Client: Which surface does this minibinder cover on its target, bacterial dihydrofolate reductase?

The target sequence is: MLISLIAAMTPGRAIGVGGKLPWHLPADLKRFKLITRGHTVIMGRKTFNSIGRALPNRHNFVLSRSTPNPLPADTHWFTDLPAALAAAERQGETEAFIIGGGEVYTAALPQAHKLYLTLVHQPEPPNADAWFPQWRQEQWQLTEKSSAPEMDFLTYTRQ

The starting binder, 73 residues long, is: QNLSEEELKEIIEELYEEFKKEKHTEEEALEFFSELWELAKKYGLPIRVQGLIFYLWNKYFEEQDELEEEENQ

This is the structural model for those sequences.
């Protein structure tokens, strides 16, 4: 099973300001949907709470030390990332996607095979409070790059 | 501000349901979601309102893909 991280960030790796993105990115949202549809998406509880509902046409896995009662519809809850990844693999998942937030990206990066990164052409927000983890570029090969007017789409594969 | 976060979410959901009553081009849909975002900005971009817009975006375009697949079959 491939383990992939998918994120939108500034060149300085900011992924949020007070837990929210300061920009609207329609091309990134379309790309996110096309890449992740039909797959397992894994997120932290804080990220799930901001969305409020399971994303349609995906297997929604939520990481949390506690489980709500009742469970939100169409969600599966796990106490840690290894448990979520093992469950996805047992279900025949071919590529699992880490969709945030910063703590989950940091936990997943050591074992990740692919990075789907959107670099937004926006200035660094002065009050950013969440970042994508720094990765060692000598360990990663840029395998795909495309550009849109306001962003670049980069795919890295672990060497 | 005059609206609570919950009132803002209810308004956004109502606007979405009215929007879906008619067929739209992709350009019209992108404009609609941009307007929802501008509305959320007016009330300080609450994180749960951003998450709702992200959810509705994914829901809308998943449904559009399903309709296109049915028309091509």
């Amino acid at each position: 099973m491939l383990i992939s991280l998918i994120a939108a960030m500034t060149p300085g790796r900011a992924i949020g300001v007070g837990g929210k993105l300061p920009w609207h990115l329609p091309a990134d949202l379309k790309r996110f949907k096309l890449i992740t549809r039909g797959h397992t998406v894994i997120m932290g509880r804080k990220t799930f709470n901001s969305i409020g509902r399971a994303l349609p046409n995906r297997h929604n896995f939520v990481l949390s030390r506690s489980t709500p009662n009742p469970l939100p519809a169409d969600t599966h809850w796990f106490t840690d990332l290894p448990a979520a990844l093992a469950a996805a693999e047992r279900q025949g998942e071919t590529e699992a996607f880490i969709i945030g937030g910063g703590e989950v990206y940091t936990a997943a990066l050591p074992q990740a095979h692919k990075l789907y990164l959107t670099l937004v052409h926006q200035p660094e927000p002065p009050n950013a409070d969440a970042w994508f983890p720094q990765w060692r570029q000598e360990q990663w090969q840029l395998t795909e790059k495309s550009s849109a007017p306001e962003m670049d789409f980069l795919t890295y594969t672990r060497q | 501000q005059n609206l609570s976060e919950e009132e803002l979410k209810e308004i956004i959901e109502e606007l979405y349901e009215e929007f879906k009553k008619e067929k739209h081009t992709e350009e019209e849909a992108l404009e609609f979601f941009s307007e929802l975002w501008e509305l959320a900005k007016k009330y300080g971009l609450p994180i749960r309102v951003q998450g709702l817009i992200f959810y509705l975006w994914n829901k809308y375009f998943e449904e559009q893909d399903e309709l296109e697949e049915e028309e091509n079959q």

Consultant: It covers a hydrophobic patch bordered by positive charges. The target's Leu29, Phe32, Ile51 and Leu55 form the patch, and its Lys30, Lys33, Arg37, Arg53 and Arg58 line the border. The binder lays its third helix across this surface, with Phe54 on the patch, while its other two helices reach the edges. All structures and outcomes here are computed by a predictive model, not measured, and real binding may differ.

Client: What does the replacement R48P do?

Consultant: Predicted binding is weaker than for the starting design. The binder's Arg48, in the third helix, only grazes the target's Asn49 and Ser50, and the mutant has no reliable placement. Proline may disturb the helix that carries most of the interface.

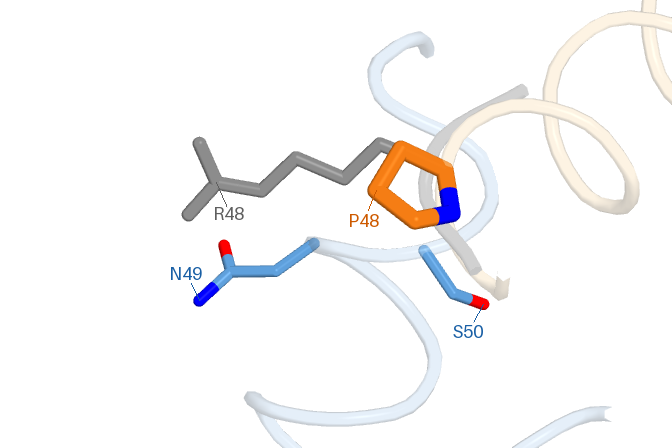
R48P near the target's Asn49 and Ser50, with the old side chain gray, the new one orange and target residues blue. Here and below, any dashes link polar atoms that lie close in one sampled model; the text goes by what most predictions agree on, which may be fewer bonds.

Client: And Y55R, in the same helix?

Consultant: It comes out behind the start in the prediction. Binder Tyr55 rests against the target's Arg53, Ala54 and Pro56. Where arginine would sit is uncertain, but it plausibly gives up ring packing and brings a positive charge close to another.

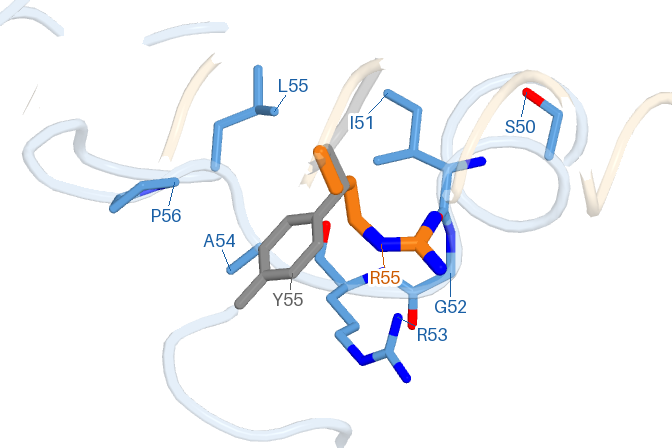
Y55R laid onto the earlier design's pose, beside target residues Ser50 through Pro56.

Client: How does D65Y fare?

Consultant: The calculation disfavors it. Asp65, toward the end of the binder's third helix, forms salt bridges with the target's Lys33 and Arg37. Neutral tyrosine cannot keep those charge pairs, a likely cost, although the mutant's contacts are unresolved.

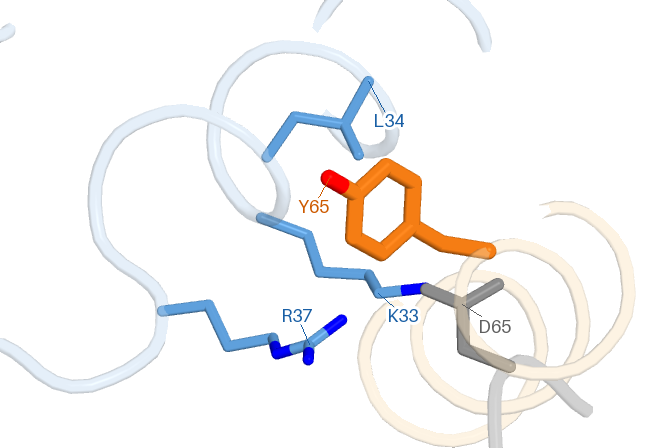
D65Y with the target's Lys33, Leu34 and Arg37.

Client: What about N58S?

Consultant: Predicted affinity is lower. The binder's Asn58, midway along the third helix, lies against target Leu55 and hydrogen-bonds to target Arg58. No dependable pose emerges with serine, which may be too short to reach either partner.

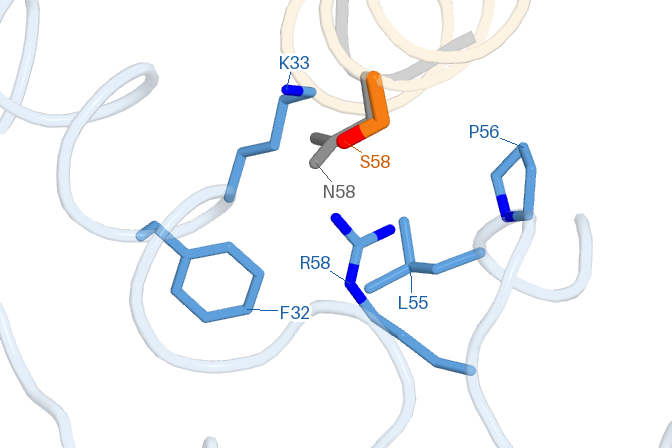
N58S among the target's Phe32, Lys33, Leu55, Pro56 and Arg58.

Client: What happens with G51F?

Consultant: This mutant falls behind in the prediction. Gly51, in the binder's third helix, just brushes the target's Ser50 and Ile51. The phenylalanine version cannot be placed with confidence; perhaps the helix passes too close to leave room for a ring.

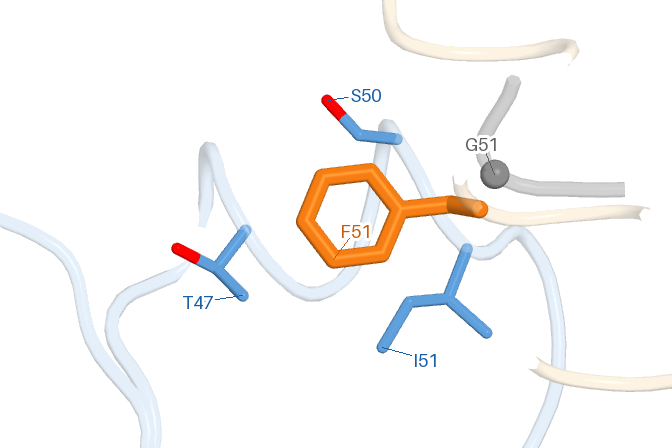
G51F with the target's Thr47, Ser50 and Ile51.

Client: And leucine there, G51L?

Consultant: It too is disfavored by the calculation. Glycine's light contact with target Ser50 and Ile51 again gives way to an uncertain pose. Together, the two mutants suggest little room for bulk, whether aromatic or aliphatic.

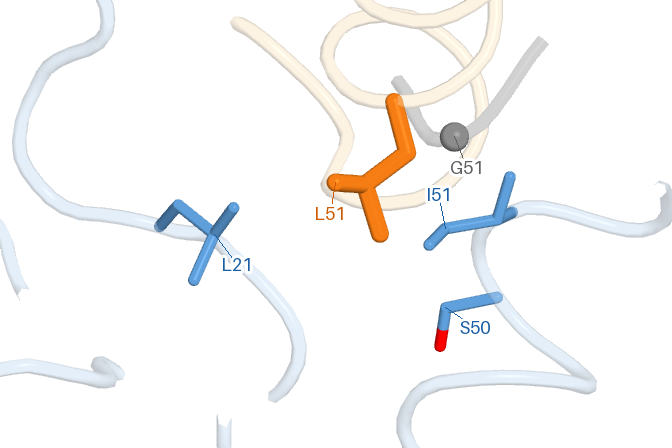
G51L with the target's Leu21, Ser50 and Ile51.

Client: How does F61D compare with the start?

Consultant: Its predicted binding is weaker. Phe61, on the binder's third helix, leans on target Lys33. Aspartate could in principle pair with lysine, but no trustworthy pose shows that. The ring's value may lie in covering the lysine's hydrocarbon stem.

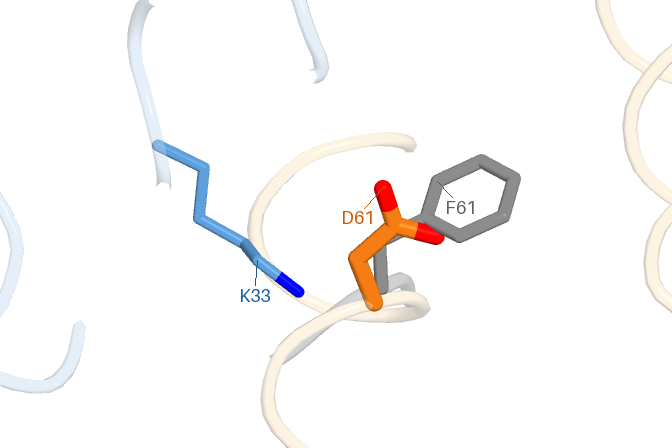
F61D beside the target's Lys33.

Client: What does E66H do?

Consultant: It lowers predicted affinity. Glu66, late in the binder's third helix, hydrogen-bonds to target Asn57. The mutant's arrangement is unclear, but histidine may lack the reach or geometry for that bond.

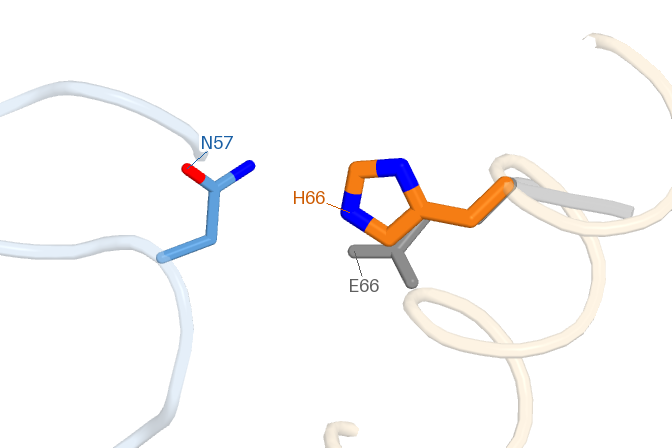
E66H beside the target's Asn57.

Client: And Y55H?

Consultant: The prediction puts it behind the start. Tyrosine's packing against target Arg53, Ala54 and Pro56 has no reliable counterpart in the mutant. Since neither histidine nor arginine stands in for it, a large, uncharged ring seems to suit this spot.

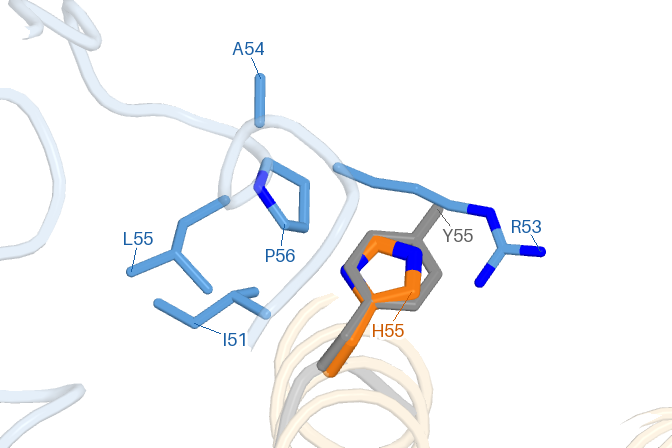
Y55H laid onto the earlier design's pose, with the target's Ile51, Arg53, Ala54, Leu55 and Pro56.

Client: What about L45W, in the loop before the binder's third helix?

Consultant: It is disfavored by the calculation, so the starting design remains the current lead. Binder Leu45 sits against target Lys20. Tryptophan may be too bulky there, though without a settled pose that is only an inference.

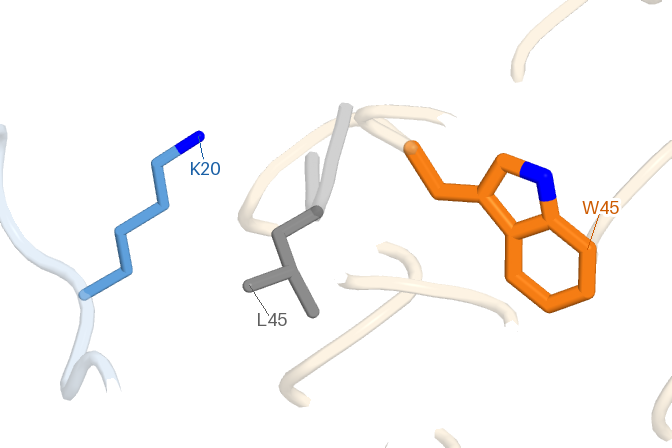
L45W laid onto the earlier design's pose, beside the target's Lys20.

Client: How does S34A, in the second helix, turn out?

Consultant: It comes out ahead in the prediction and becomes the current lead. Serine and alanine both only skim target His24, so the contacts do not explain the gain. Alanine's preference for helices might steady the binder itself.

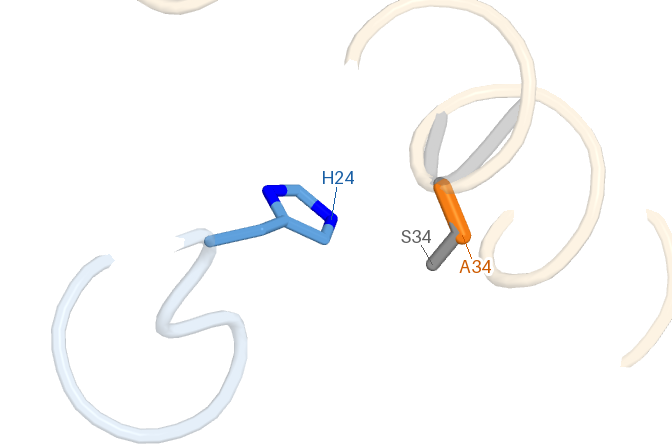
S34A beside the target's His24.

Client: With Ala34 kept in the binder, what does F33N do?

Consultant: Predicted binding is much weaker than for the current lead. The binder's Phe33, also in the second helix, hardly meets target His24, and the mutant has no credible placement. So faint a contact cannot readily explain the drop; the ring may instead support the binder's own fold.

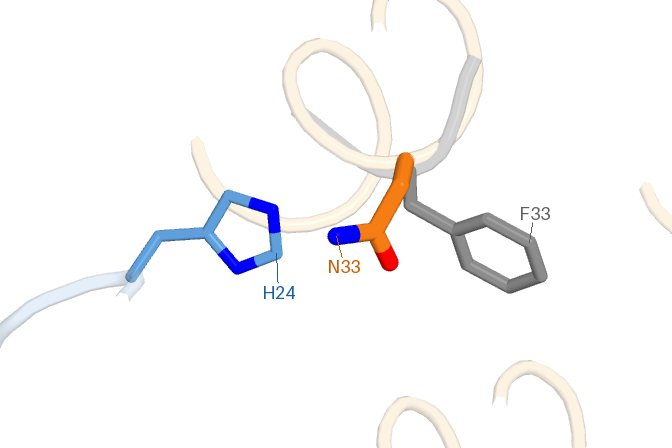
F33N laid onto the earlier design's pose, near the target's His24.

Client: And R48L?

Consultant: It comes out far behind in the prediction. In the current lead, binder Arg48 rests against target Asn49, whereas the leucine mutant's position is uncertain. Leucine suits helices well, so helix disruption, the suspicion with proline, cannot cover both results. Arginine's length or charge probably matters.

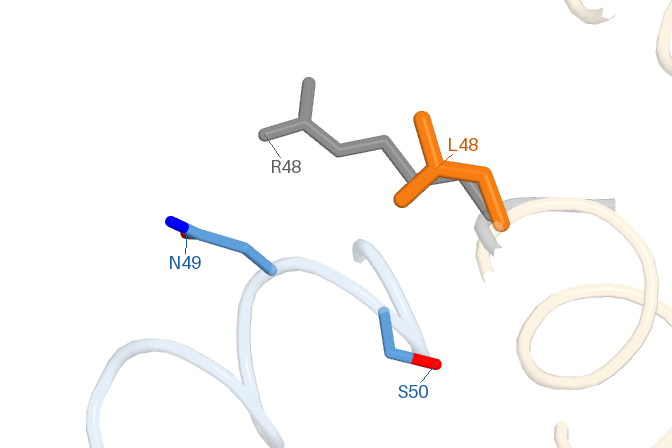
R48L with the target's Asn49 and Ser50.

Client: What comes of exchanging one aromatic for another in W37Y?

Consultant: The calculation strongly disfavors it. Trp37, on the binder's second helix, spreads across the target's Pro22, Trp23 and His24. Tyrosine yields no firm pose, and its smaller ring may cover too little of that loop.

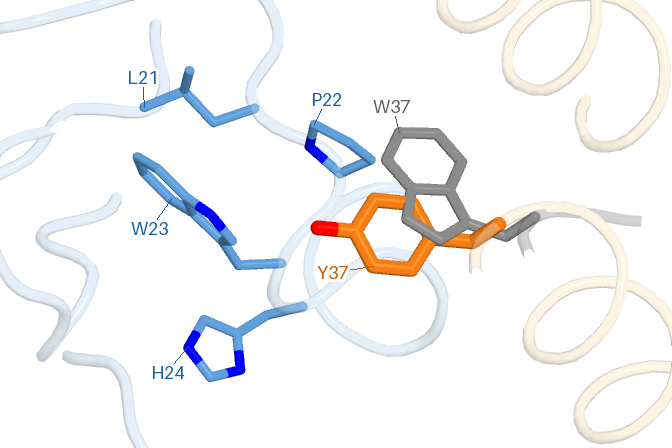
W37Y with the target's Leu21, Pro22, Trp23 and His24.

Client: What about L30D?

Consultant: Predicted affinity is higher, and this replacement joins S34A in the current lead. Leu30, in the binder's second helix, scarcely reaches target Pro26, while aspartate forms a salt bridge with target Lys30. Elsewhere, binder Glu62 loses a salt bridge to target Lys33, but the new charge pair apparently outweighs that.

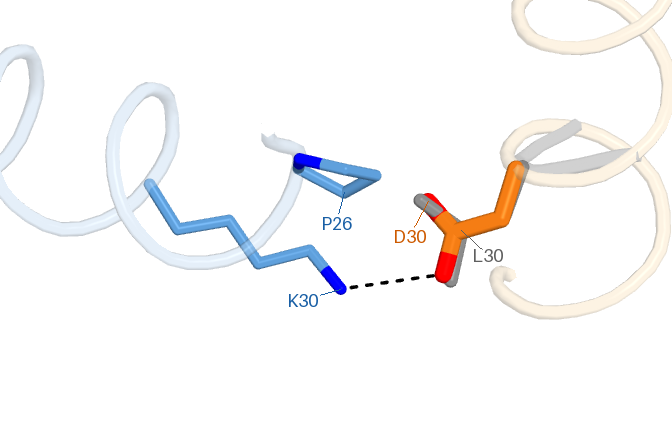
L30D with the target's Pro26 and Lys30.

Client: How does E62D fare on that background?

Consultant: Predicted binding is far weaker. Glu62, on the binder's third helix, lies against the target's Lys33 and Asn57, hydrogen-bonds to that asparagine, and forms salt bridges with target Arg37 and Arg58. Aspartate keeps the Arg58 bridge and the Asn57 packing and gains a bridge to Lys33, but loses the Arg37 bridge and the hydrogen bond. The charge is the same, so glutamate's extra reach appears to be what counts.

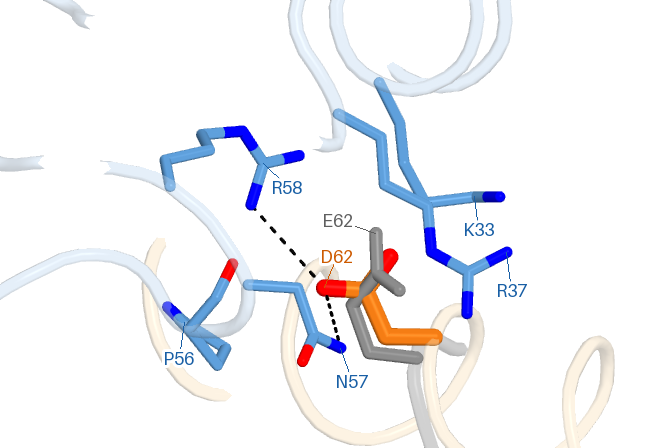
E62D among the target's Lys33, Arg37, Pro56, Asn57 and Arg58.

Client: And R48M?

Consultant: It comes out behind the current lead in the prediction. Here arginine and methionine both merely graze the target's Asn49 and Ser50, so the contacts offer no explanation. Proline, leucine and methionine all remove a charge, which may serve some role within the binder.

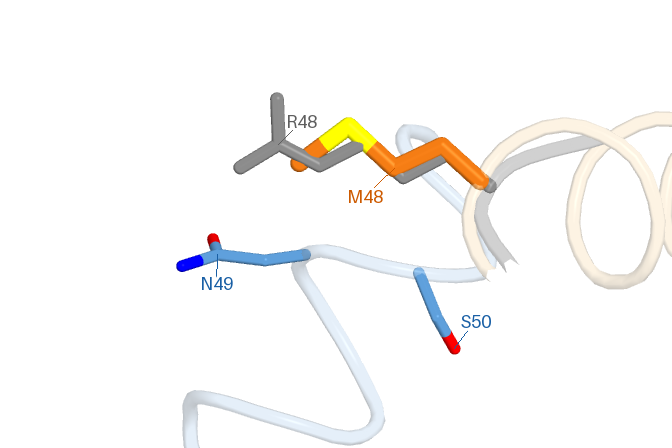
R48M with the target's Asn49 and Ser50.

Client: What does N58L do?

Consultant: Predicted affinity is much higher, and the mutant becomes the current lead. Binder Asn58 touches target Leu55 and hydrogen-bonds to target Arg58. Leucine gives up that bond but nestles among the target's Lys33, Leu55, Pro56 and Arg58. Given the setback with the smaller serine, filling this space with nonpolar bulk seems worth more than a polar contact.

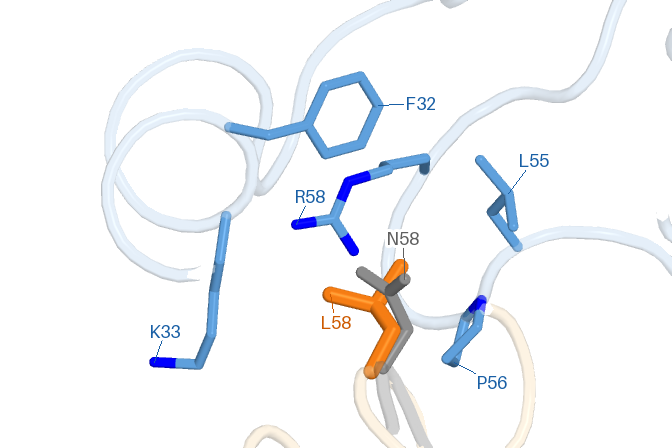
N58L among the target's Phe32, Lys33, Leu55, Pro56 and Arg58.

Client: And E26W?

Consultant: Predicted binding is about the same, so the current lead stays. Glu26, in the binder's second helix, forms a salt bridge with target Lys30, while tryptophan makes no lasting target contact. That bridge looks dispensable here, possibly because binder Asp30 pairs with the same lysine.

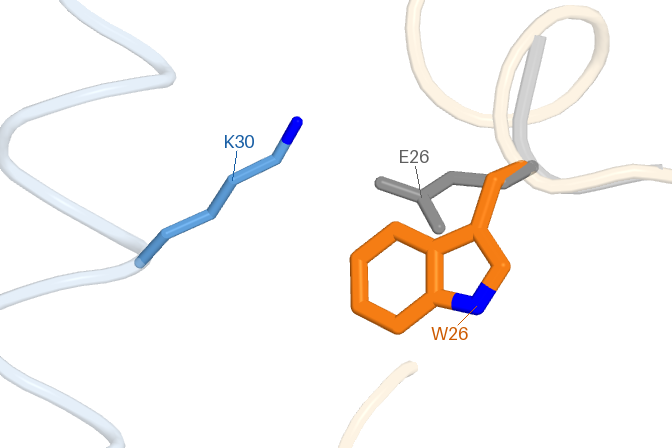
E26W near the target's Lys30.

Client: Which design is best overall?

Consultant: The one carrying S34A/L30D/N58L, which comes out far ahead of the start in the prediction and has a confidently modelled interface.

Its sequence is: QNLSEEELKEIIEELYEEFKKEKHTEEEADEFFAELWELAKKYGLPIRVQGLIFYLWLKYFEEQDELEEEENQ

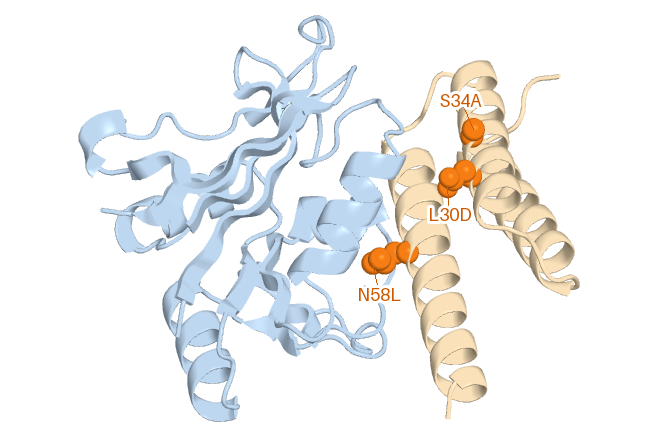
The whole final complex, with the target pale blue, the binder pale orange and the S34A/L30D/N58L side chains as orange spheres.

Client: So what does this target want from a binder?

Consultant: The predictions favor a helix with a hydrophobic face and acidic side chains around it. On the binder's third helix, Phe54 covers the central patch with Ile47 and Trp57 alongside, though no mutant tests those three. Leucine at 58 gives the largest gain, and aromatic rings are preferred at Tyr55 and Phe61. On the second helix, Trp37 covers the target's loop from Pro22 to His24, and alanine is favored over serine at 34.

At the border, the predictions favor acids that reach their partners: binder Asp30 for target Lys30, binder Glu62 for target Arg37 and Arg58, binder Asp65 for target Lys33 and Arg37, and binder Glu66 for target Asn57. A nearby lysine is not reason enough for an acid, as F61D suggests.

In the binder, the calculation disfavors bulk at Gly51, tryptophan at 45, serine at 58, a smaller ring at 37 and a shorter acid at 62. It also favors keeping Phe33 and Arg48, so a residue with little target contact is not necessarily free to change.